The target was a CYTH domain-containing protein from Endopterygota, with the sequence: MRNIEIKAVIRDIEHTISKATELSDTAQTEIKQHDIFFKTKEGRLKLRKFKDGTAELILYKRPDVSGPKLSTYDKVSLNSDIVESIGSILTQSNGILGVVKKTRLLFIAGQTRIHIDKVDGLGNFIELEVVLKEDQDIITGQKIADDLMQTLFIKKDDLIAEAYIDLLKSKT

The starting design was an 83-residue minibinder: QALRELRDTLRIGGEELPVTLRYGPDFDDDFDPPPFEGKEVFTFQYLGLRIRIAADEFVEMGDDQILAVFAAWLEEERARRQQ

Backbone model:
Amino acid sequence: MRNIEIKAVIRDIEHTISKATELSDTAQTEIKQHDIFFKTKEGRLKLRKFKDGTAELILYKRPDVSGPKLSTYDKVSLNSDIVESIGSILTQSNGILGVVKKTRLLFIAGQTRIHIDKVDGLGNFIELEVVLKEDQDIITGQKIADDLMQTLFIKKDDLIAEAYIDLLKSKT
Amino acid sequence: QALRELRDTLRIGGEELPVTLRYGPDFDDDFDPPPFEGKEVFTFQYLGLRIRIAADEFVEMGDDQILAVFAAWLEEERARRQQ
């Protein structure tokens, strides 16, 4: 499986939503996401809350030693009855690094997933995820992404590499 | 393996370009359920453009062959930006 992905700042979200709606094979899907990042000595510790009251706790660690070592992470699914208690314990024990709360609009245009994100306290963003077919090379996938960028009014200067949590931290 | 570390640059046509190359379990700070769940993934990034490829796509390829895949894409992307 191979994906081509871009993320960009949106300047006119209503215009972008209108165009994504025209391109979409399906009605839009709305997804609300609430990620709480906790302070850690190494890596990232995230509690992702879902609409149904469940959550995932994810610890992502990067090795701080030199050498050919991979980052590892652990993911634990949490039933709704314990989510707030675990969140409270980690808030008290570790402190909060930041909160990424967003409303995501999902559109499907052929082999491309289009995400339009309204990120609380940060702004509006678009993500394209082009899922390559088995017989397509990555250069073909990039052409699909480039054509969609033009259609969706995405400029190369608007592209970002950073995660939302890092962008939020840089504003303070 | 060298490819299993983060890579900050890649040389194309005698120029060092700022990239990020990562290998490991599927991870993204902003992710929804990753489409690669249960697989190890190469993630290559240049100036906000990102390629993610399941590691099993590179069966029996050496590190230099894998780097060549991403280098070919990067070369094509640079050519488009210079138009």
């Amino acid at each position: 499986m191979r994906n081509i992905e871009i993320k960009a700042v949106i300047r006119d979200i209503e215009h972008t939503i209108s165009k994504a709606t025209e391109l979409s094979d399906t009605a839009q899907t709305e997804i609300k996401q609430h990620d709480i990042f906790f302070k850690t000595k190494e890596g990232r510790l995230k509690l992702r809350k879902f609409k149904d009251g469940t959550a995932e706790l994810i610890l992502y660690k990067r090795p701080d030693v030199s050498g050919p070592k991979l980052s590892t992470y652990d993911k634990v699914s949490l039933n709704s009855d314990i989510v707030e208690s675990i969140g409270s314990i980690l808030t008290q024990s570790n402190g909060i690094l930041g909160v990424v709360k967003k409303t995501r609009l999902l559109f499907i245009a052929g082999q491309t997933r289009i995400h339009i994100d309204k990120v609380d306290g940060l702004g509006n963003f678009i993500e394209l995820e082009v899922v390559l077919k088995e017989d397509q090379d990555i250069i073909t996938g990039q052409k699909i992404a480039d054509d969609l960028m033009q259609t969706l009014f995405i400029k190369k200067d608007d592209l970002i590499a950073e995660a939302y949590i890092d962008l939020l931290k840089s504003k303070t | 393996q060298a490819l299993r570390e983060l890579r900050d640059t890649l040389r194309i046509g005698g120029e060092e370009l700022p990239v990020t190359l990562r290998y490991g379990p599927d991870f993204d700070d902003d992710f929804d359920p990753p489409p690669f769940e249960g697989k190890e993934v190469f993630t290559f990034q240049y100036l906000g453009l990102r390629i993610r490829i399941a590691a099993d796509e590179f069966v029996e390829m050496g590190d230099d062959q894998i780097l060549a895949v991403f280098a070919a894409w990067l070369e094509e992307e640079r050519a488009r930006r210079q138009q």

At the site, the binder's third strand paired with the target's N-terminal segment, from Met1 to Glu5. The binder's helix lay against target Ile138, Ile139, Gln142 and Asp146, while an acidic binder loop reached target Lys7, Tyr60 and Tyr164. All structures and binding effects described here came from computation rather than measurement. Each candidate carried a pair of binder mutations and was compared with the reference, the best design up to that point.

## Candidate 1

The variant combining Pro33 to Arg with Ile53 to Thr was predicted to bind far less strongly than the reference. Pro33, in a loop, had no stable partner, whereas Ile53, in the third strand, had rested against target Arg2. No reliable complex was obtained, perhaps because the smaller, polar Thr weakened packing beside the paired strands.

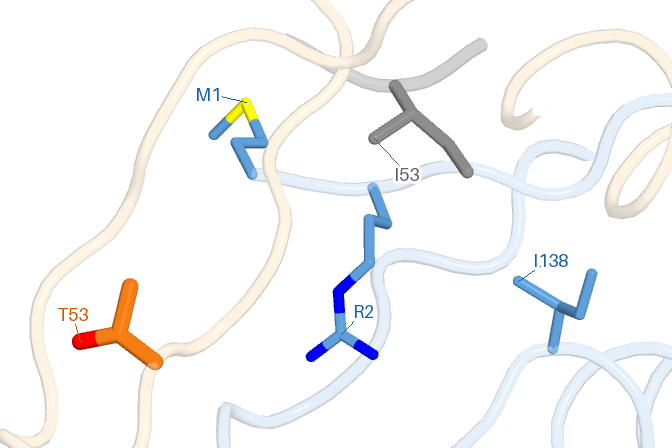
Ile53 to Thr, overlaid on the reference pose, with the old side chain gray, the new one orange, and target Met1, Arg2 and Ile138 blue. The close-ups each come from a single predicted structure, whose polar contacts are dashed; the text goes by what most predictions agree on, which may be fewer bonds.

## Candidate 2

With Arg4 to His and Ile53 to Thr in place, modelled engagement of the target was much poorer. Arg4, in the binder's N-terminal loop, had leaned on target Leu70. This candidate also lacked a credible placement, casting suspicion on the shared Thr53.

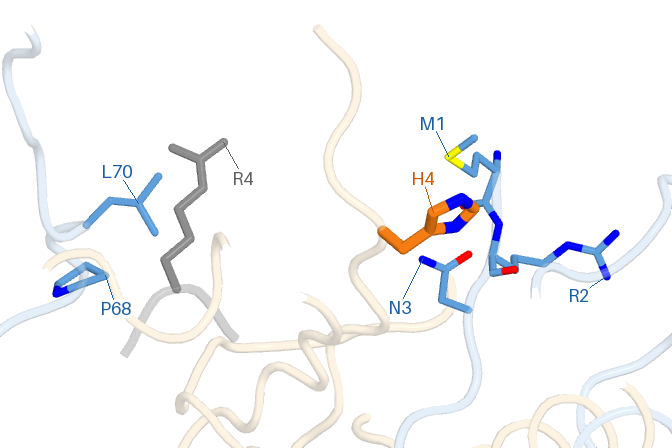
Arg4 to His, overlaid on the reference pose, with target Pro68 and Leu70.

## Candidate 3

Asp28 to Gln with Phe36 to Leu was predicted to impair binding severely. Among these loop residues, Asp28 had sat near the like-charged target Glu5, and Phe36 had covered target Met1, Arg2 and Asn3. The binding mode became uncertain; losing the aromatic ring may have outweighed any relief of repulsion.

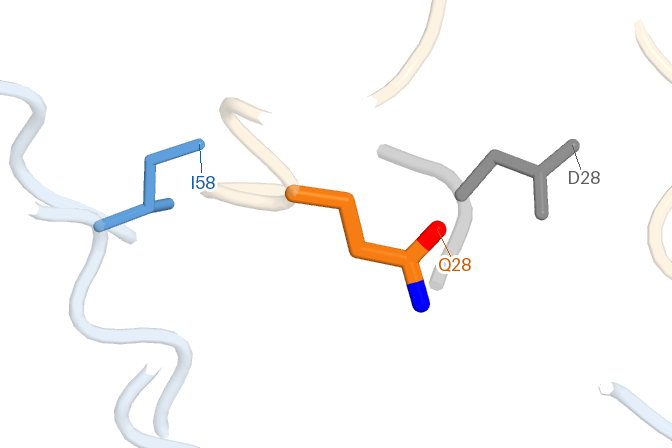
Asp28 to Gln, superimposed on the reference pose, with target Ile58.

## Candidate 4

The Arg4 to Tyr, Ile53 to Thr variant was expected to bind far more weakly, and it could not be positioned reliably. The original residues had touched target Leu70 and Arg2, respectively. Thr53 had now fared badly with three different companions, implicating it without isolating it.

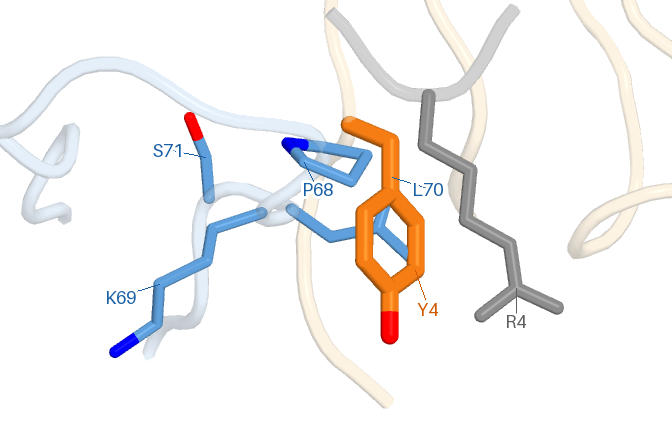
Arg4 to Tyr, overlaid on the reference pose, with target Pro68, Lys69, Leu70 and Ser71.

## Candidate 5

With Pro25 to Tyr and Arg81 to Met, predicted engagement fell far below that of the reference. Pro25, in the first strand, had lain against target Tyr73, and helical Arg81 had been near target Lys156. Although Met removed a like charge, no convincing complex emerged, possibly because Tyr fitted poorly in place of the compact, rigid Pro.

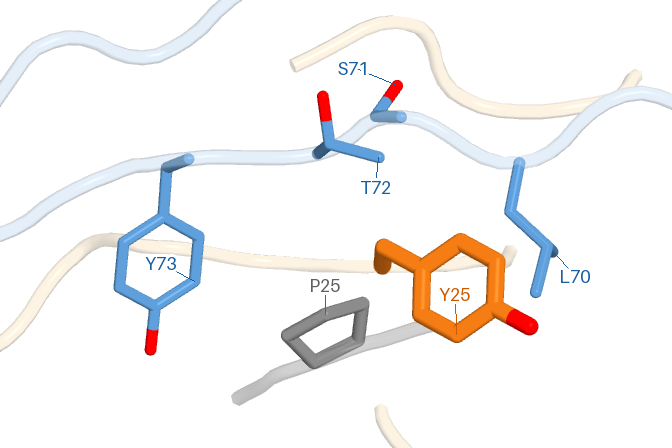
Pro25 to Tyr, laid onto the reference pose, with target Thr72 and Tyr73.

## Candidate 6

Phe27 to Thr with Arg50 to Glu sharply reduced computed binding and left the pose unresolved. Loop residue Phe27 had contacted target Tyr60 and Tyr73, while Arg50, in the third strand, had held target Glu5 through backbone pairing and a salt bridge. Lost aromatic packing and new repulsion between acids were both plausible causes.

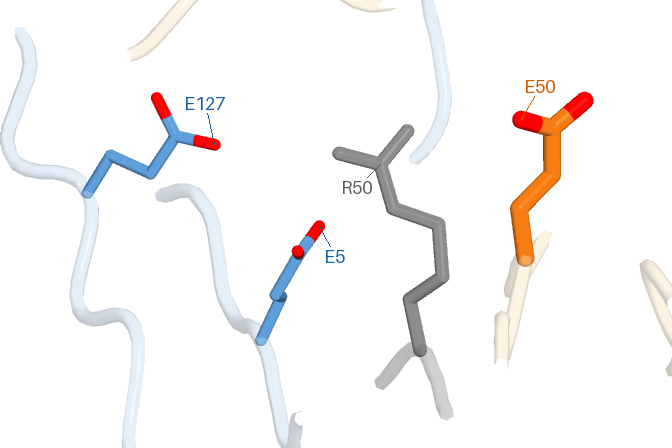
Arg50 to Glu, overlaid on the reference pose, with target Glu5 and Glu127.

## Candidate 7

The Pro25 to Leu, Asp26 to Trp variant was predicted to bind less strongly. Leu25 preserved the packing against target Tyr73, but Trp26 only grazed that residue, where the loop's Asp26 had made a backbone hydrogen bond. Binder Glu5 also left target Pro68. The added bulk apparently did not compensate.

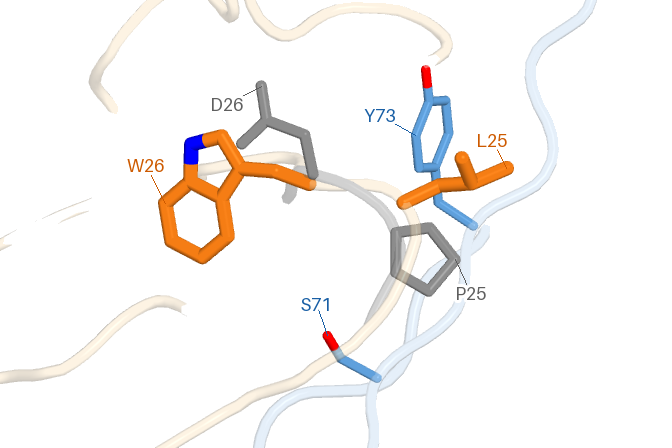
Pro25 to Leu and Asp26 to Trp, with target Ser71 and Tyr73.

## Candidate 8

With Gln1 to Val and Trp73 to Asn in place, modelled engagement was far worse, with no dependable pose. The terminal Gln1 had made no lasting contact, but helical Trp73 had packed against target Ile138 and hydrogen-bonded to target Gln142. Removing its large ring seemed the likelier cause.

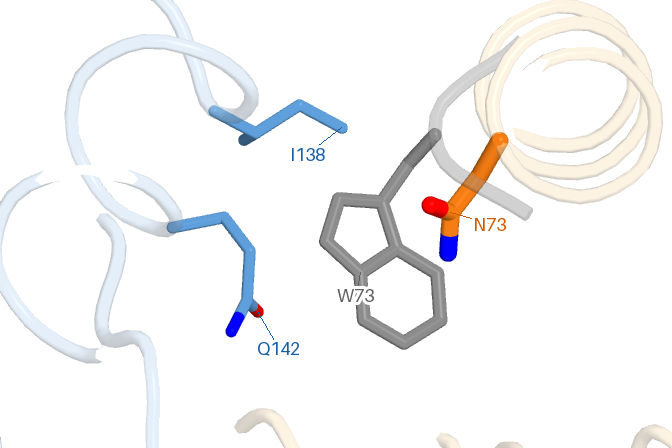
Trp73 to Asn, superimposed on the reference pose, with target Ile138 and Gln142.

## Candidate 9

Tyr23 to Ser with Pro35 to Leu was expected to weaken binding greatly. Tyr23, in the first strand, had met target Leu70, and loop residue Pro35 had met target Met1. The new arrangement was too uncertain to distinguish lost packing from altered loop shape.

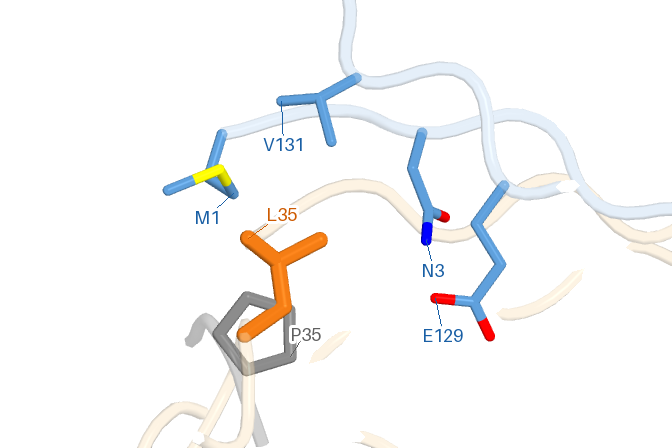
Pro35 to Leu, with target Met1, Asn3, Glu129 and Val131.

## Candidate 10

The Asp32 to Ser, Trp73 to Tyr variant had much lower predicted affinity and no well-defined placement. Asp32, in the loop, had hydrogen-bonded to target Gln33. Ser may have been too short for that bond, or Tyr unable to reproduce the fit of Trp against target Ile138 and Gln142.

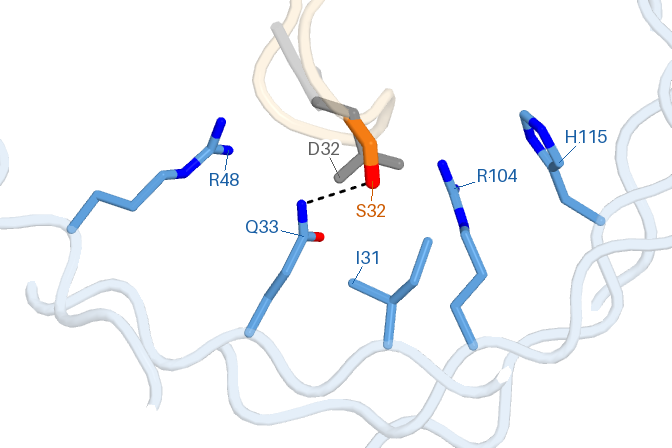
Asp32 to Ser, with target Gln33, Arg48 and Arg104.

## Candidate 11

With Arg4 to His and Pro35 to Glu in place, the target was predicted to be engaged better than by the reference. His4 gave up the contact with target Leu70. Glu35 kept the packing against target Met1 and added a hydrogen bond to target Asn3 and a salt bridge to target Arg113, neither possible for a Pro side chain.

The binder shifted, bringing its Phe31 against target Lys7 and Glu129 and moving its Asp28 away from the like-charged target Glu5. The polar contacts of Glu35 offered a plausible explanation, although neither mutation was tested alone. Both were carried forward in the new reference.

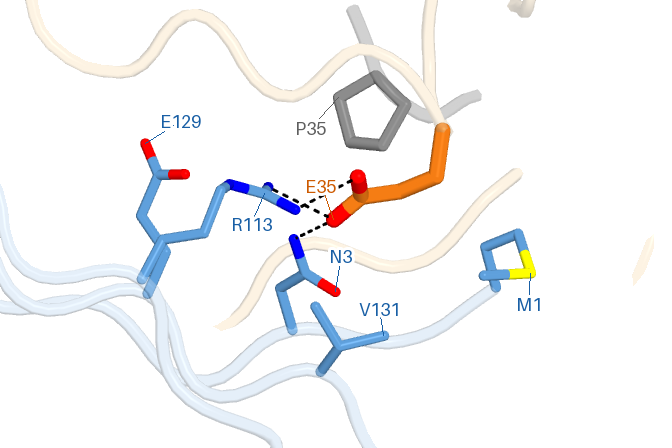
Pro35 to Glu, with target Met1, Asn3 and Arg113.

## Candidate 12

Pro34 to Tyr with Asp63 to Asn greatly impaired computed binding. Loop residue Pro34 had rested on target Arg113, whereas Tyr found no stable partner; helical position 63 had none before or after. The binder moved, and its Asp30 lost contacts with target Arg104, Ala163 and Tyr164, while its Asp28 gained a salt bridge to target Lys7. Pro34 may have helped hold the loop in shape.

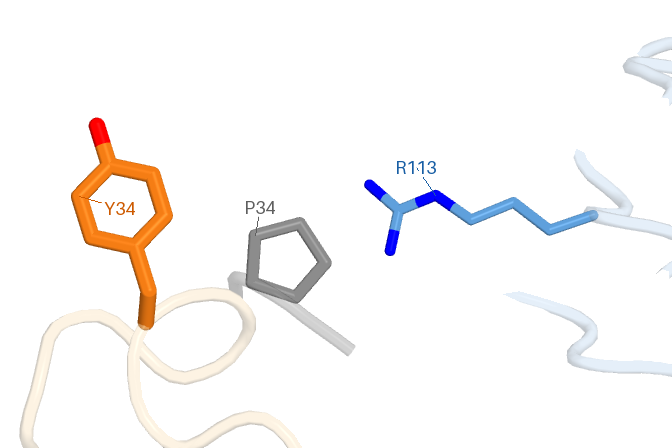
Pro34 to Tyr, with target Arg113.

## Candidate 13

The Arg50 to Glu, Ile53 to Val variant was predicted to bind far less strongly and yielded no trustworthy complex. Arg50 had paired with target Glu5, and Ile53 had touched target Arg2. As in candidate 6, an acid facing target Glu5 was suspect, although the shorter Val could also have contributed.

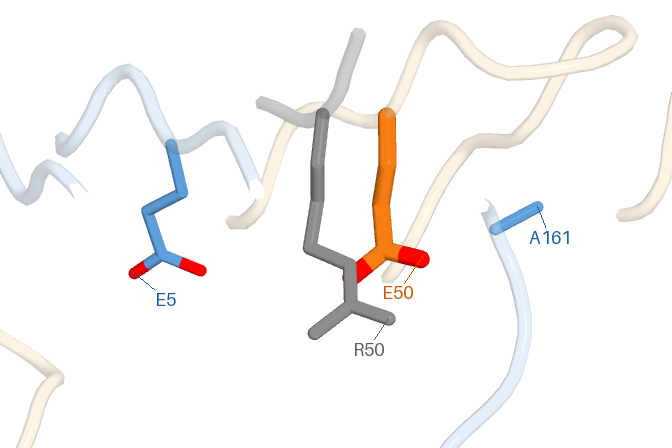
Arg50 to Glu, overlaid on the reference pose, with target Glu5 and Ala161.

## Candidate 14

With Phe27 to Glu and Glu37 to Ala, modelled engagement was much worse and the pose indeterminate. In the reference loop, Phe27 had nestled among target Arg44, Lys46, Ile58 and Tyr60, and Glu37 had formed a salt bridge with target Lys75. Despite those basic neighbours, an acid at position 27 apparently could not offset losing the ring and the bridge.

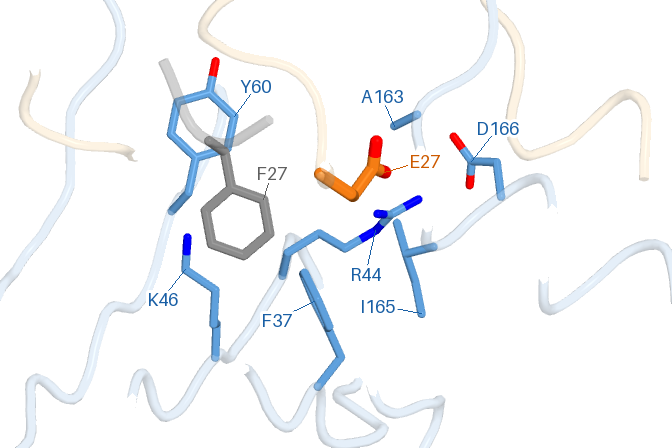
Phe27 to Glu, laid onto the reference pose, with target Arg44, Lys46 and Tyr60.

## Candidate 15

Glu40 to Ile with Ile53 to Pro was expected to damage binding severely, and no clear binding mode was found. Glu40, in the second strand, had only brushed target Leu70 and Thr72. Pro lacks a backbone NH and suits strands poorly, so it may have disturbed the pairing where Ile53 had met target Arg2.

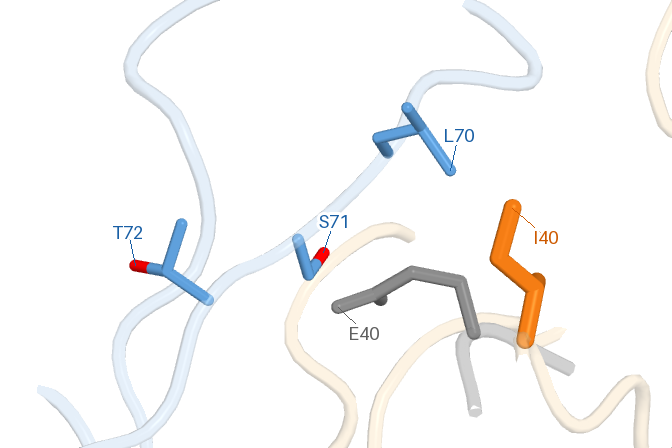
Glu40 to Ile, overlaid on the reference pose, with target Leu70, Ser71 and Thr72.

## Candidate 16

The Asp30 to Asn, Phe42 to Val variant was predicted to bind more weakly. Loop residue Asp30 had formed a salt bridge with target Lys7 and hydrogen bonds with target Arg104 and Tyr164; neutral Asn merely skimmed target Gln33, Arg48 and Arg104. Position 42, in the second strand, had no persistent contact either way. The binder shifted and its Trp73 left target Ile138, consistent with the loss of a charged anchor, though Val42 could have acted through the fold.

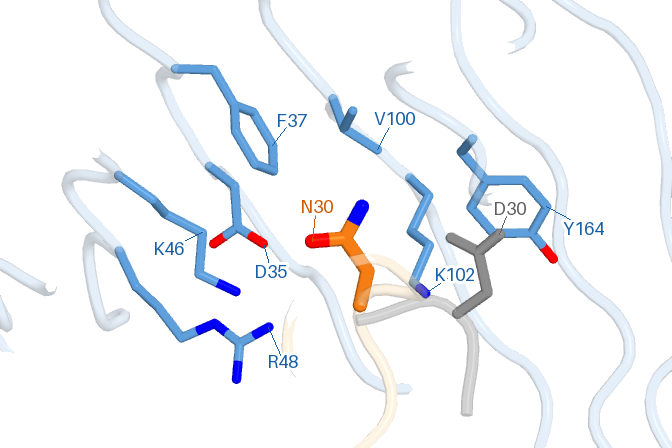
Asp30 to Asn, with target Lys46, Arg48, Lys102 and Tyr164.

## Candidate 17

With Pro33 to Arg and Leu49 to Ile in place, predicted engagement improved. Pro33 had made only glancing contacts, whereas Arg packed against target Glu5 and formed a salt bridge with it. In the third strand, Ile49 retained the contact Leu had made with target Leu159 and also reached target Ile6 and Gln142. Binder Ile53 gained packing with target Ile138, and binder Trp73 with target Ile139 and Gln142, although binder Gln45 left target Ala161.

Charge pairing and closer hydrophobic packing may both have helped, and this candidate became the reference. Because Arg33 and His4 had now each appeared in an improved design, Thr53 looked still more likely to explain candidates 1 and 2.

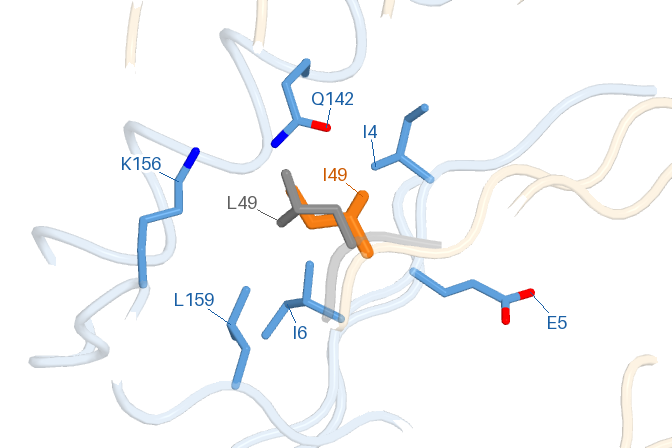
Leu49 to Ile, with target Ile6, Gln142 and Leu159.

## Candidate 18

Trp73 to Tyr with Glu77 to Asp greatly weakened computed binding. On the helix, Tyr73 touched target Lys156 instead of target Ile138, Ile139 and Gln142, and the shorter Asp77 lost the salt bridge to that lysine. Binder Ile49, Ile51 and Glu76 also lost packing. Gains elsewhere, including a salt bridge from binder Arg50 to target Glu5, apparently could not make up for these losses.

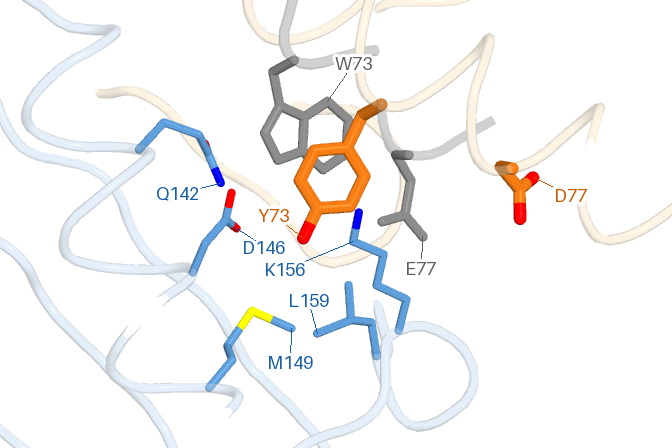
Trp73 to Tyr and Glu77 to Asp, with the reference binder laid onto the new pose beside target Gln142, Asp146 and Lys156.

## Final design

Candidate 17 was the best overall and was predicted to bind far better than the starting design. It carried Arg4 to His, Pro33 to Arg, Pro35 to Glu and Leu49 to Ile.

Its sequence was: QALHELRDTLRIGGEELPVTLRYGPDFDDDFDRPEFEGKEVFTFQYLGIRIRIAADEFVEMGDDQILAVFAAWLEEERARRQQ

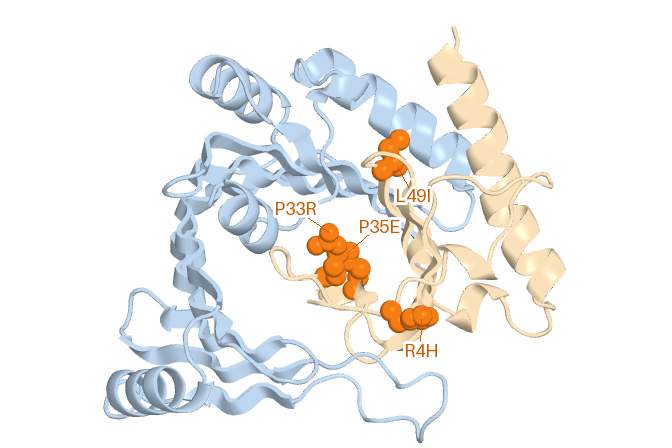
The final complex, with the target pale blue, the binder pale orange and side chains that differ from the start as orange spheres.

## What the predictions favored

Because mutations came in pairs, preferences at single positions remained inferences. The predictions favored a binder strand paired with the target's N-terminal segment, with Ile at positions 49, 51 and 53 packing around target Ile4, Ile6, Ile138 and Leu159. Beside it, binder Trp73 supplied a broad ring against the target helix and a hydrogen bond to target Gln142. In the binder loop, Phe27, Phe31 and Phe36 provided aromatic packing.

Complementary charges were also favored: Arg at binder positions 33, 50 and 52 around target Glu5, and acids at binder positions 30, 35 and 77 facing target Lys7, Arg113 and Lys156, respectively. The predictions argued against an acid at binder position 50, against Thr, Val or Pro at 53, and against smaller residues at 27, 36 or 73. Neutralizing binder Asp30 and putting bulky side chains in place of binder Pro25 or Pro34 were likewise disfavored.